# Reviewing changes to a minibinder for Sfp

The target was the 4'-phosphopantetheinyl transferase Sfp from Streptomyces.

Target sequence: MTATRHQPSPRNQGAPEAAQSAAPAQDGTPWRVCPGRHADGDATPGDGGTPELWLVRVGHPADEDLAVLDTAERERATAMRRPQDRDLYITAHTALRRVLGRRLDTAPAELAFVREPCPHCDGPHGRPALSGVPVHFSLSHAGRHALIAVSDRPVGVDIELVPEPALVTDVARALHPSERDQLAMLGPESAPDAFARCWARKEAVLKGTGEGLGGGGVATLLVGTGGEPHPVPGWTLADIPEVPAGYAAAYAVRD

Starting binder: MPKKEFRNLFKRAKDLSNRLLYVIFELFLKRGDFSEEDIKELKEIFEDYGGFDVDFFDYFFDF

The predicted pose of the binder on its target:
């Protein structure tokens, strides 16, 4: 009697069903997102080169959200003409304070942001920071979302809405010559996504270095418009794929 | 009419990040055909929309 190879009839495991997500995020409440993958396999949170990433969708701020903000933040929010811009600003800064407060075991309202010296004029309007703590952060907002990165290393993060094609034609002139050439080879149905990808990468690096927009890096830094970022010496640059449709996002962490 | 052209550009870009809006604004100004008075007026329109002084680096870090 030969042993029978048992072949249960499960049709296929199939493609795994989409992983069951946690409960859907509520507007105004940040949720964790995964960093993108690099060519050398998986990056796991906590390996020193991967930031903690949070995404938040604009909410309807309440009095307790406003109470978390400082006077300067409230003044900036009040000065915004469009309610949706004001709501996004309050949502983004409230989320930032709550994320940082949890990481630092500090009440969100007690966090005191400072500005590093501006690298161009030495004035007090450079990269925002927390003085005296070993935590770096970056905040970005566009459309109806904000993105937060937190790291033990200098970090930049950017999220950008894909612009309409006519705007891409105009703004591409600000990019590195190679990036302009890359975009010029694309049609109007492809160039906007490629621009947003390039922009998010470039902004992430420039925010991470503390240079920002003021140093000419938009034109001189090469990060590329293609499927993989162009390497930037001294930085780990990666796309963030877990963002809503119509956005591009990236982070940069100092090596 | 530079004001009308700028307002139309802004309507198309209104949901973009402030940093990208700032670069769009700078490129608009660099087209080179505006008087100093026109440039001042365009800066006032941009600042009134965002509620920020355009000469500050606040746009540079999205904060």
């Amino acid at each position: 009697m030969t042993a029978t190879r048992h072949q249960p009839s499960p049709r296929n495991q199939g493609a795994p069903e989409a992983a069951q997500s946690a409960a859907p995020a509520q507007d105004g409440t940040p949720w964790r997102v995964c960093p993108g993958r690099h060519a050398d396999g998986d990056a796991t949170p906590g390996d020193g080169g991967t930031p903690e990433l949070w995404l938040v969708r604009v909410g309807h701020p309440a009095d307790e959200d406003l109470a978390v903000l400082d006077t300067a933040e409230r003044e900036r929010a009040t000065a915004m003409r469009r309610p949706q811009d004001r709501d996004l600003y309050i949502t983004a800064h409230t989320a930032l304070r709550r994320v940082l407060g949890r990481r630092l075991d500090t009440a969100p309202a007690e966090l005191a942001f400072v500005r590093e010296p501006c690298p161009h004029c030495d004035g007090p309007h450079g990269r925002p920071a927390l003085s005296g703590v070993p935590v770096h952060f970056s905040l970005s907002h566009a459309g109806r979302h904000a993105l937060i990165a937190v790291s033990d290393r200098p970090v930049g993060v950017d999220i950008e809405l894909v612009p309409e094609p006519a705007l891409v034609t105009d703004v591409a002139r600000a990019l590195h010559p190679s990036e302009r050439d890359q975009l010029a080879m694309l049609g109007p149905e492809s160039a906007p996504d490629a621009f947003a990808r390039c922009w998010a990468r470039k902004e992430a690096v420039l925010k991470g270095t503390g240079e920002g927009l003021g140093g000419g890096g938009v034109a001189t830094l090469l990060v590329g418009t293609g499927g993989e970022p162009h390497p930037v010496p001294g930085w780990t640059l990666a796309d963030i794929p877990e963002v809503p449709a119509g956005y591009a996002a990236a982070y940069a962490v100092r090596d | 009419m530079p004001k009308k052209e700028f307002r139309n550009l802004f309507k198309r870009a209104k949901d973009l990040s402030n940093r990208l809006l700032y670069v769009i604004f700078e490129l608009f100004l660099k087209r080179g055909d505006f008087s100093e008075e026109d440039i001042k007026e365009l800066k006032e329109i941009f600042e009134d929309y965002g509620g920020f002084d355009v000469d500050f680096f606040d746009y540079f870090f999205d904060f």

All structures and binding outcomes here are model predictions, and experiments might show something different.

## Design 1: R19Q

R19, in the binder's second helix, formed a salt bridge with target E203 and lay against L213 and the similarly charged K207. The predicted affinity of R19Q came out about even with the reference, the best design so far, which here was the starting binder. Q19 still touched E203 and L213. Losing the salt bridge may have been offset by relief from repulsion with K207.

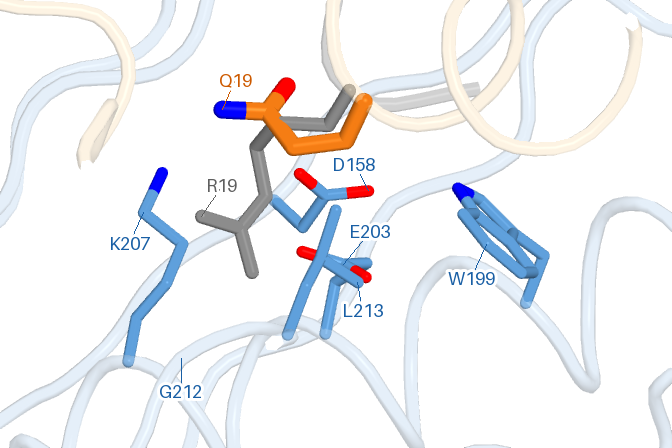
R19Q near target E203, K207 and L213, with the old side chain gray, the new one orange and target residues blue. The close-ups each come from a single predicted structure, whose polar contacts are dashed; the text counts only contacts that most of the models share.

## Design 2: F63Q

The binder's last residue, F63, nestled among target H93, L96, F113, R115, P128 and F137, with a backbone hydrogen bond to H93. Against the reference, F63Q was predicted to bind more weakly. Q63 found no stable contact, and the binder shifted. The ring probably served as an anchor in a largely nonpolar pocket that suited a polar amide poorly.

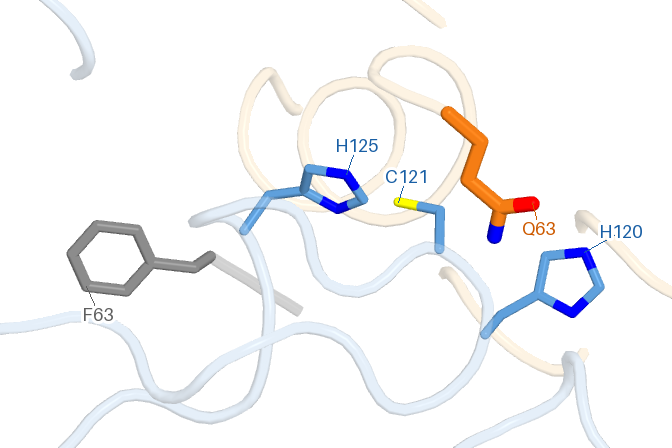
F63Q near target H120, C121 and H125, with the old binder overlaid on the new pose.

## Design 3: R19E

R19E reversed the charge of the binder arginine that paired with target E203 beside K207. Modelled association was on par with the reference. E19 touched E203, despite their like charges, and L213. With positive, neutral and negative side chains faring alike, charge here seemed to matter little.

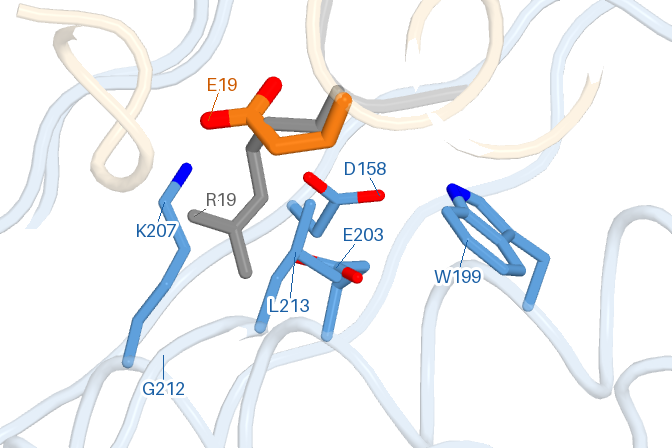
R19E beside target E203, K207 and L213.

## Design 4: A13F

A13, in the binder's first helix, only grazed target L167. With A13F, predicted affinity fell sharply. F13 did pack against L167, but binder D15 lost its salt bridge to target R82, and binder F52 left R76. The ring may have been too bulky, gaining a local contact while disturbing the fit elsewhere.

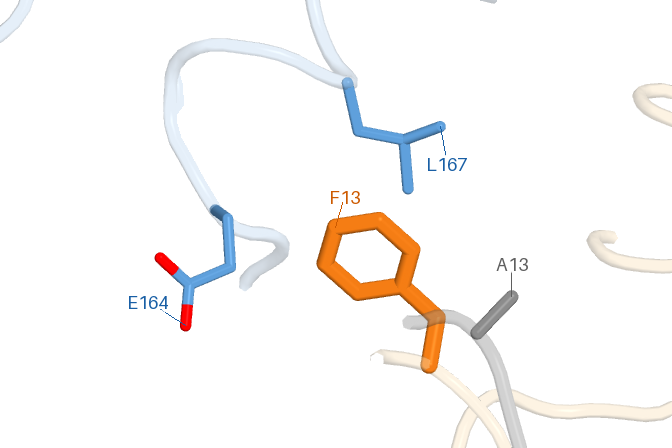
A13F with target E164 and L167.

## Design 5: S17F + F60Y

Binder S17, in the loop after the first helix, hydrogen-bonded to target E160 through both backbone and side chain, while F60, in the tail, brushed K207. With S17F + F60Y, predicted binding got much worse. The binder could not be placed with confidence, so there were no new contacts to interpret. Replacing a small hydroxyl side chain with a ring was a plausible cause, but neither change was tested alone.

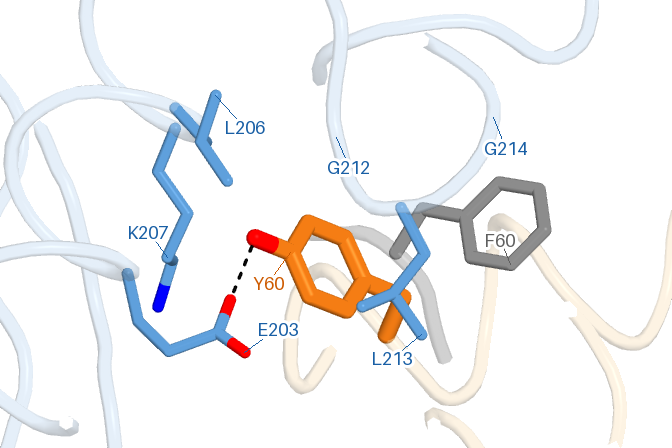
F60Y near target K207, L213 and G214.

## Design 6: K14E

K14, in the binder's first helix, lay against target R82 and made a backbone hydrogen bond to it, bringing like charges together. The predicted affinity of K14E came out ahead of the reference. E14 kept the packing and the hydrogen bond and added a salt bridge to R82. Turning repulsion into attraction was the likely benefit, and this design became the reference.

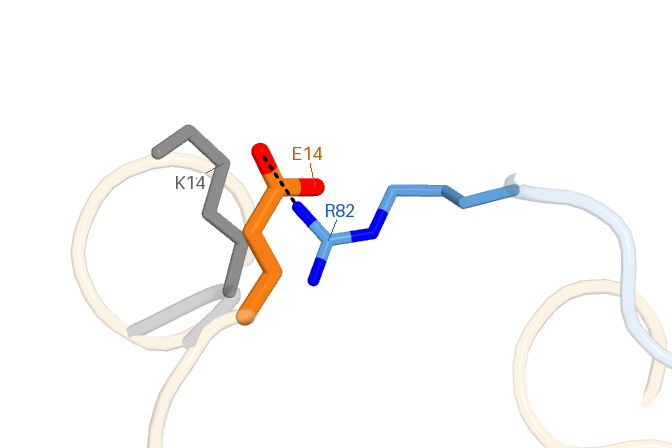
K14E beside target R82.

## Design 7: L27G + G50R

L27, in the binder's second helix, rested on target V171, and G50, in the third, made a backbone hydrogen bond to R76. The L27G + G50R variant was predicted to bind more weakly than the reference. G27 had no lasting contact. R50 paired with target D85 but approached the positive R82, and the bond to R76 disappeared. Lost nonpolar packing, a helix loosened by glycine or the new repulsion could each have contributed.

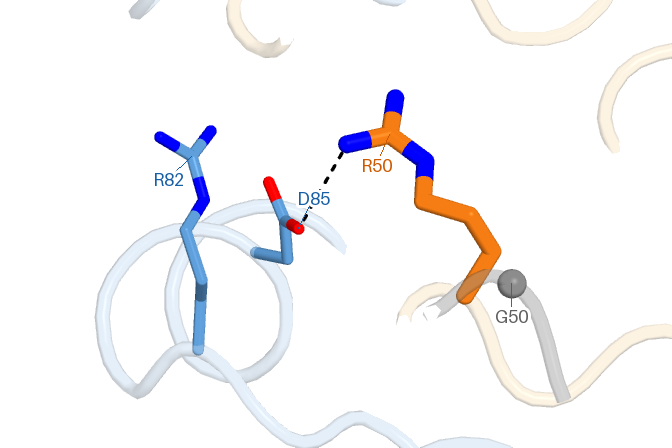
G50R with target R82 and D85.

## Design 8: D15Y + F61D

Binder loop residue D15 formed a salt bridge with target R82 and a backbone hydrogen bond with G143. In the tail, F61 lay across target G126, R127, P128, K207, G210 and G212. For D15Y + F61D, modelled association was disfavored relative to the reference. The binder moved: Y15 settled against target L161, P163 and L167, D61 paired with R76, and E14 lost its salt bridge to R82. The new contacts apparently could not replace the acidic grip on R82 and the ring's broad packing.

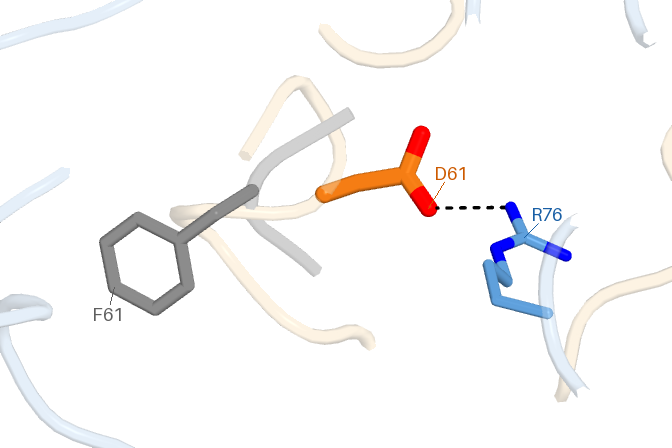
F61D and target R76, with the old binder overlaid on the new pose.

## Design 9: S17N + F52E

Binder S17 hydrogen-bonded to target E160, and F52, in a binder loop, leaned on R76. With S17N + F52E, predicted affinity fell steeply. N17 touched E160 without hydrogen bonding, and E52 only skimmed A79 rather than pairing with R76. Binder L20 also lost contact with E160. Both designs that replaced S17 fared very poorly, suggesting a need for serine, although each carried a second change.

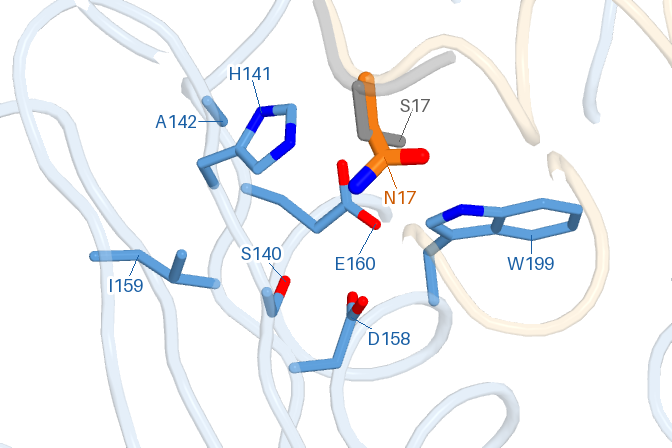
S17N among target H141, D158, E160 and W199.

## Design 10: D58P + D62E

In the binder's tail, D58 touched target L213 and G214, with a backbone hydrogen bond to L213. D62 lay against S140 and H141, paired with K207 and sat near the like-charged D158. With D58P + D62E, predicted binding got better. P58 made backbone hydrogen bonds to both L213 and G214, while E62 withdrew and merely grazed R76. Binder F57 gained packing on L213, F60 on R115, and Y59 a backbone bond to H125.

Proline may have stiffened the tail in a useful shape, and leaving D158 may have eased repulsion, but the effects could not be separated. Both changes joined K14E in the new reference.

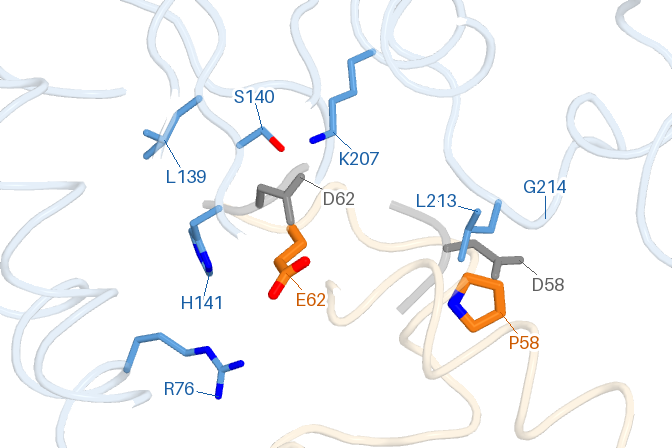
D58P + D62E with target R76, S140, K207, L213 and G214.

## Design 11: F52M

Binder F52 packed against target R76. The computed affinity of F52M came out roughly level with the reference. M52 held the same contact, with some gains and losses elsewhere, suggesting that a flexible nonpolar side chain could stand in for the ring.

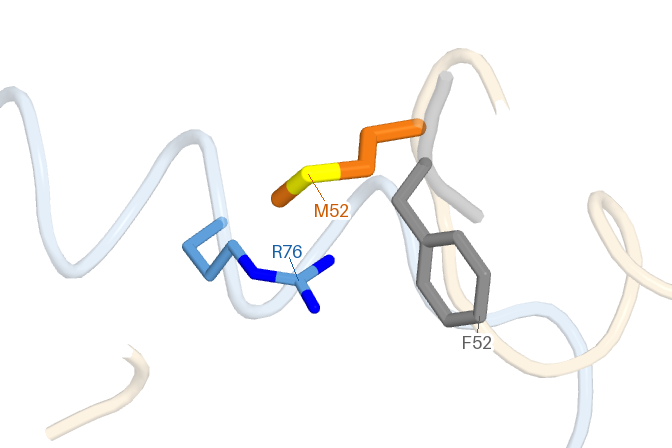
F52M beside target R76.

## Design 12: F56L

F56, in the binder's tail, rested on target H125. The F56L variant and the reference were predicted to bind about equally. L56 also rested on H125, so this contact apparently did not require an aromatic residue.

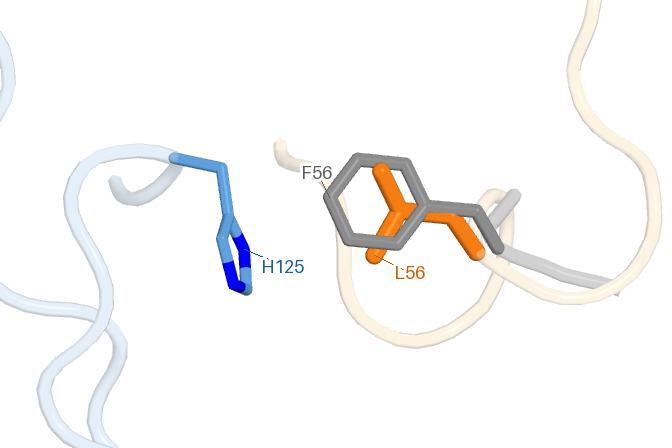
F56L beside target H125.

## Design 13: D15M + L20I

Binder D15 engaged target R82 and G143, while L20, in the second helix, fitted against E160, F195 and W199. Predicted association for D15M + L20I was less favorable than for the reference. M15 made only glancing contacts, and I20 kept E160 and W199 but lost F195. The missing salt bridge, a poorer fit from isoleucine's branching near the backbone, or both could have been responsible.

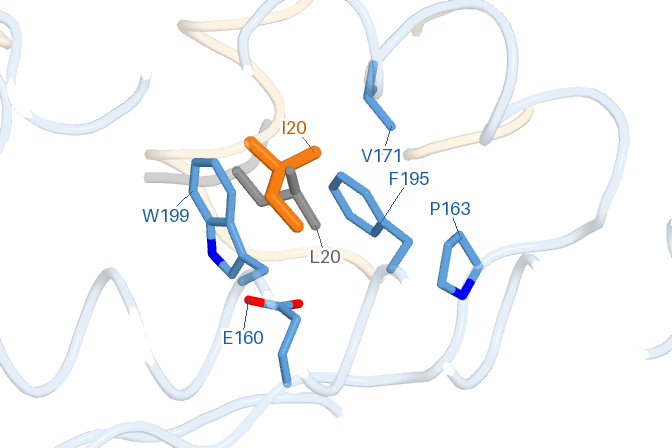
L20I among target E160, F195 and W199.

## Design 14: V23E

V23, in the binder's second helix, packed against target W199 and L213. With V23E, modelled affinity fell. E23 lay against V171, A174 and W199 with no positive partner, and binder S17 lost its backbone bond to E160. Placing a carboxylate on this nonpolar surface probably cost favorable contact with water and unsettled the helix.

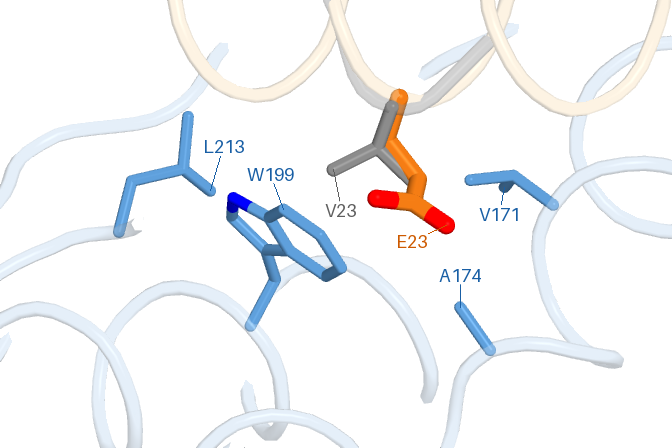
V23E among target V171, A174, W199 and L213.

## Design 15: P58K + E62F

Binder P58 made backbone hydrogen bonds to target L213 and G214, whereas E62 only brushed R76. With P58K + E62F, predicted binding got worse. K58 lost those bonds, F62 found no steady partner, and binder F56 and Y59 lost their contacts with target H125. This fitted the idea that proline organized the tail, though the change at 62 could also have mattered.

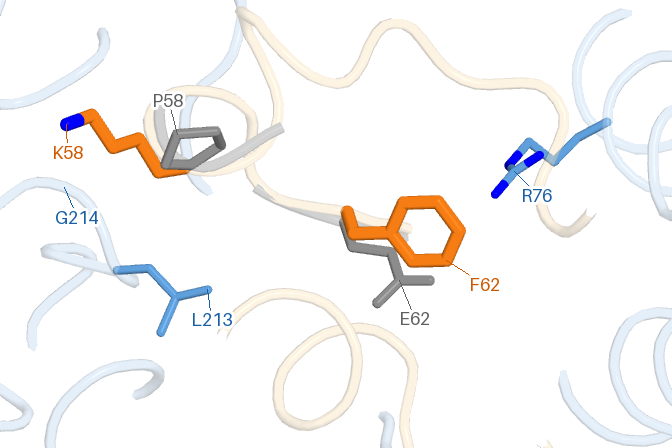
P58K + E62F with target R76, L213 and G214.

## Design 16: D15M + F63E

Binder D15 paired with target R82 and bonded to G143. F63 now filled the pocket of target H93, L96, F113, P128, F137 and L139, with a backbone hydrogen bond to Y89. The predicted affinity of D15M + F63E came out behind the reference. M15 kept the backbone bond to G143 but could form no salt bridge. E63 abandoned the pocket and paired with K207, close to the negative D158. As with F63Q, the vacated pocket probably hurt, though D15M may have shared the cost.

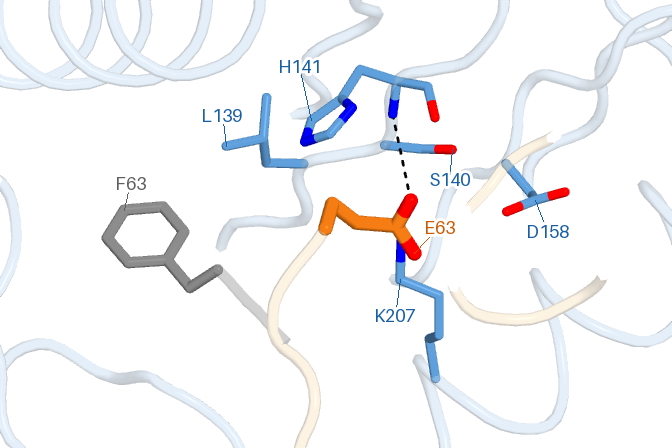
F63E near target S140, D158 and K207, with the old binder overlaid on the new pose.

## Design 17: Y59H

Y59, in the binder's tail, made a backbone hydrogen bond to target H125 and packed on G214. Y59H was predicted to bind about as well as the reference. H59 kept the hydrogen bond but not the packing, suggesting that the backbone mattered more here than the particular ring.

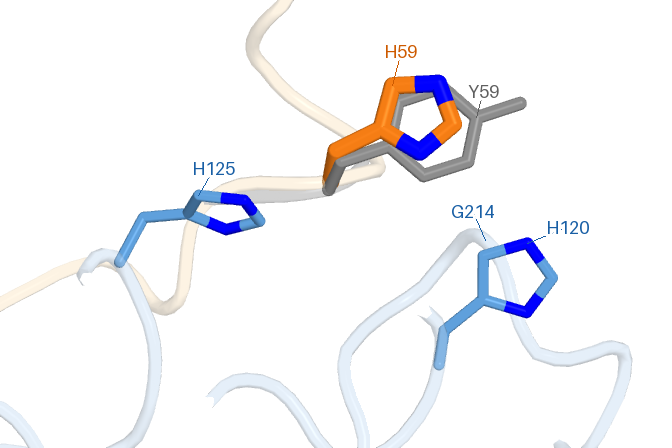
Y59H with target H120, H125 and G214.

## The resulting binder

The best design carried K14E + D58P + D62E. It was predicted to bind better than the starting binder, with a confidently modelled interface.

Final binder: MPKKEFRNLFKRAEDLSNRLLYVIFELFLKRGDFSEEDIKELKEIFEDYGGFDVDFFPYFFEF

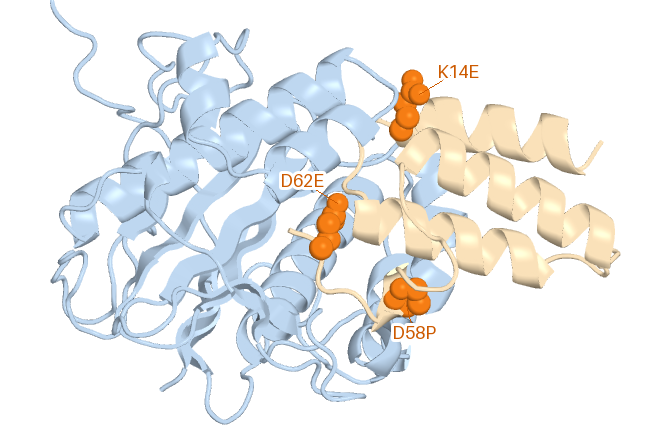
The final complex, with the target pale blue, the binder pale orange and the changed side chains as orange spheres.

## What this target wants

The predictions favored an acidic binder residue at 14, facing target R82, and nonpolar side chains at the main packing sites: F63 in the pocket around target L96, F113 and F137, and V23 against W199 and L213. Position 13 fared better small.

Evidence from paired changes was less certain. It supported keeping binder D15 for R82, S17 for hydrogen bonds to E160, L20 against F195 and W199, L27 against V171 and F61 across G126 to P128. It also favored P58, accompanied by E62, with the tail's backbone bonded to target L213, G214 and H125.

There was latitude at binder position 19, which accepted either charge, and at 52, 56 and 59, which accepted methionine, leucine and histidine respectively. The models argued against a bulky ring at 13, a carboxylate at 23, a polar residue at 63 and positive charge beside target R82. New salt bridges did not make up for lost nonpolar packing in the designs that traded one for the other.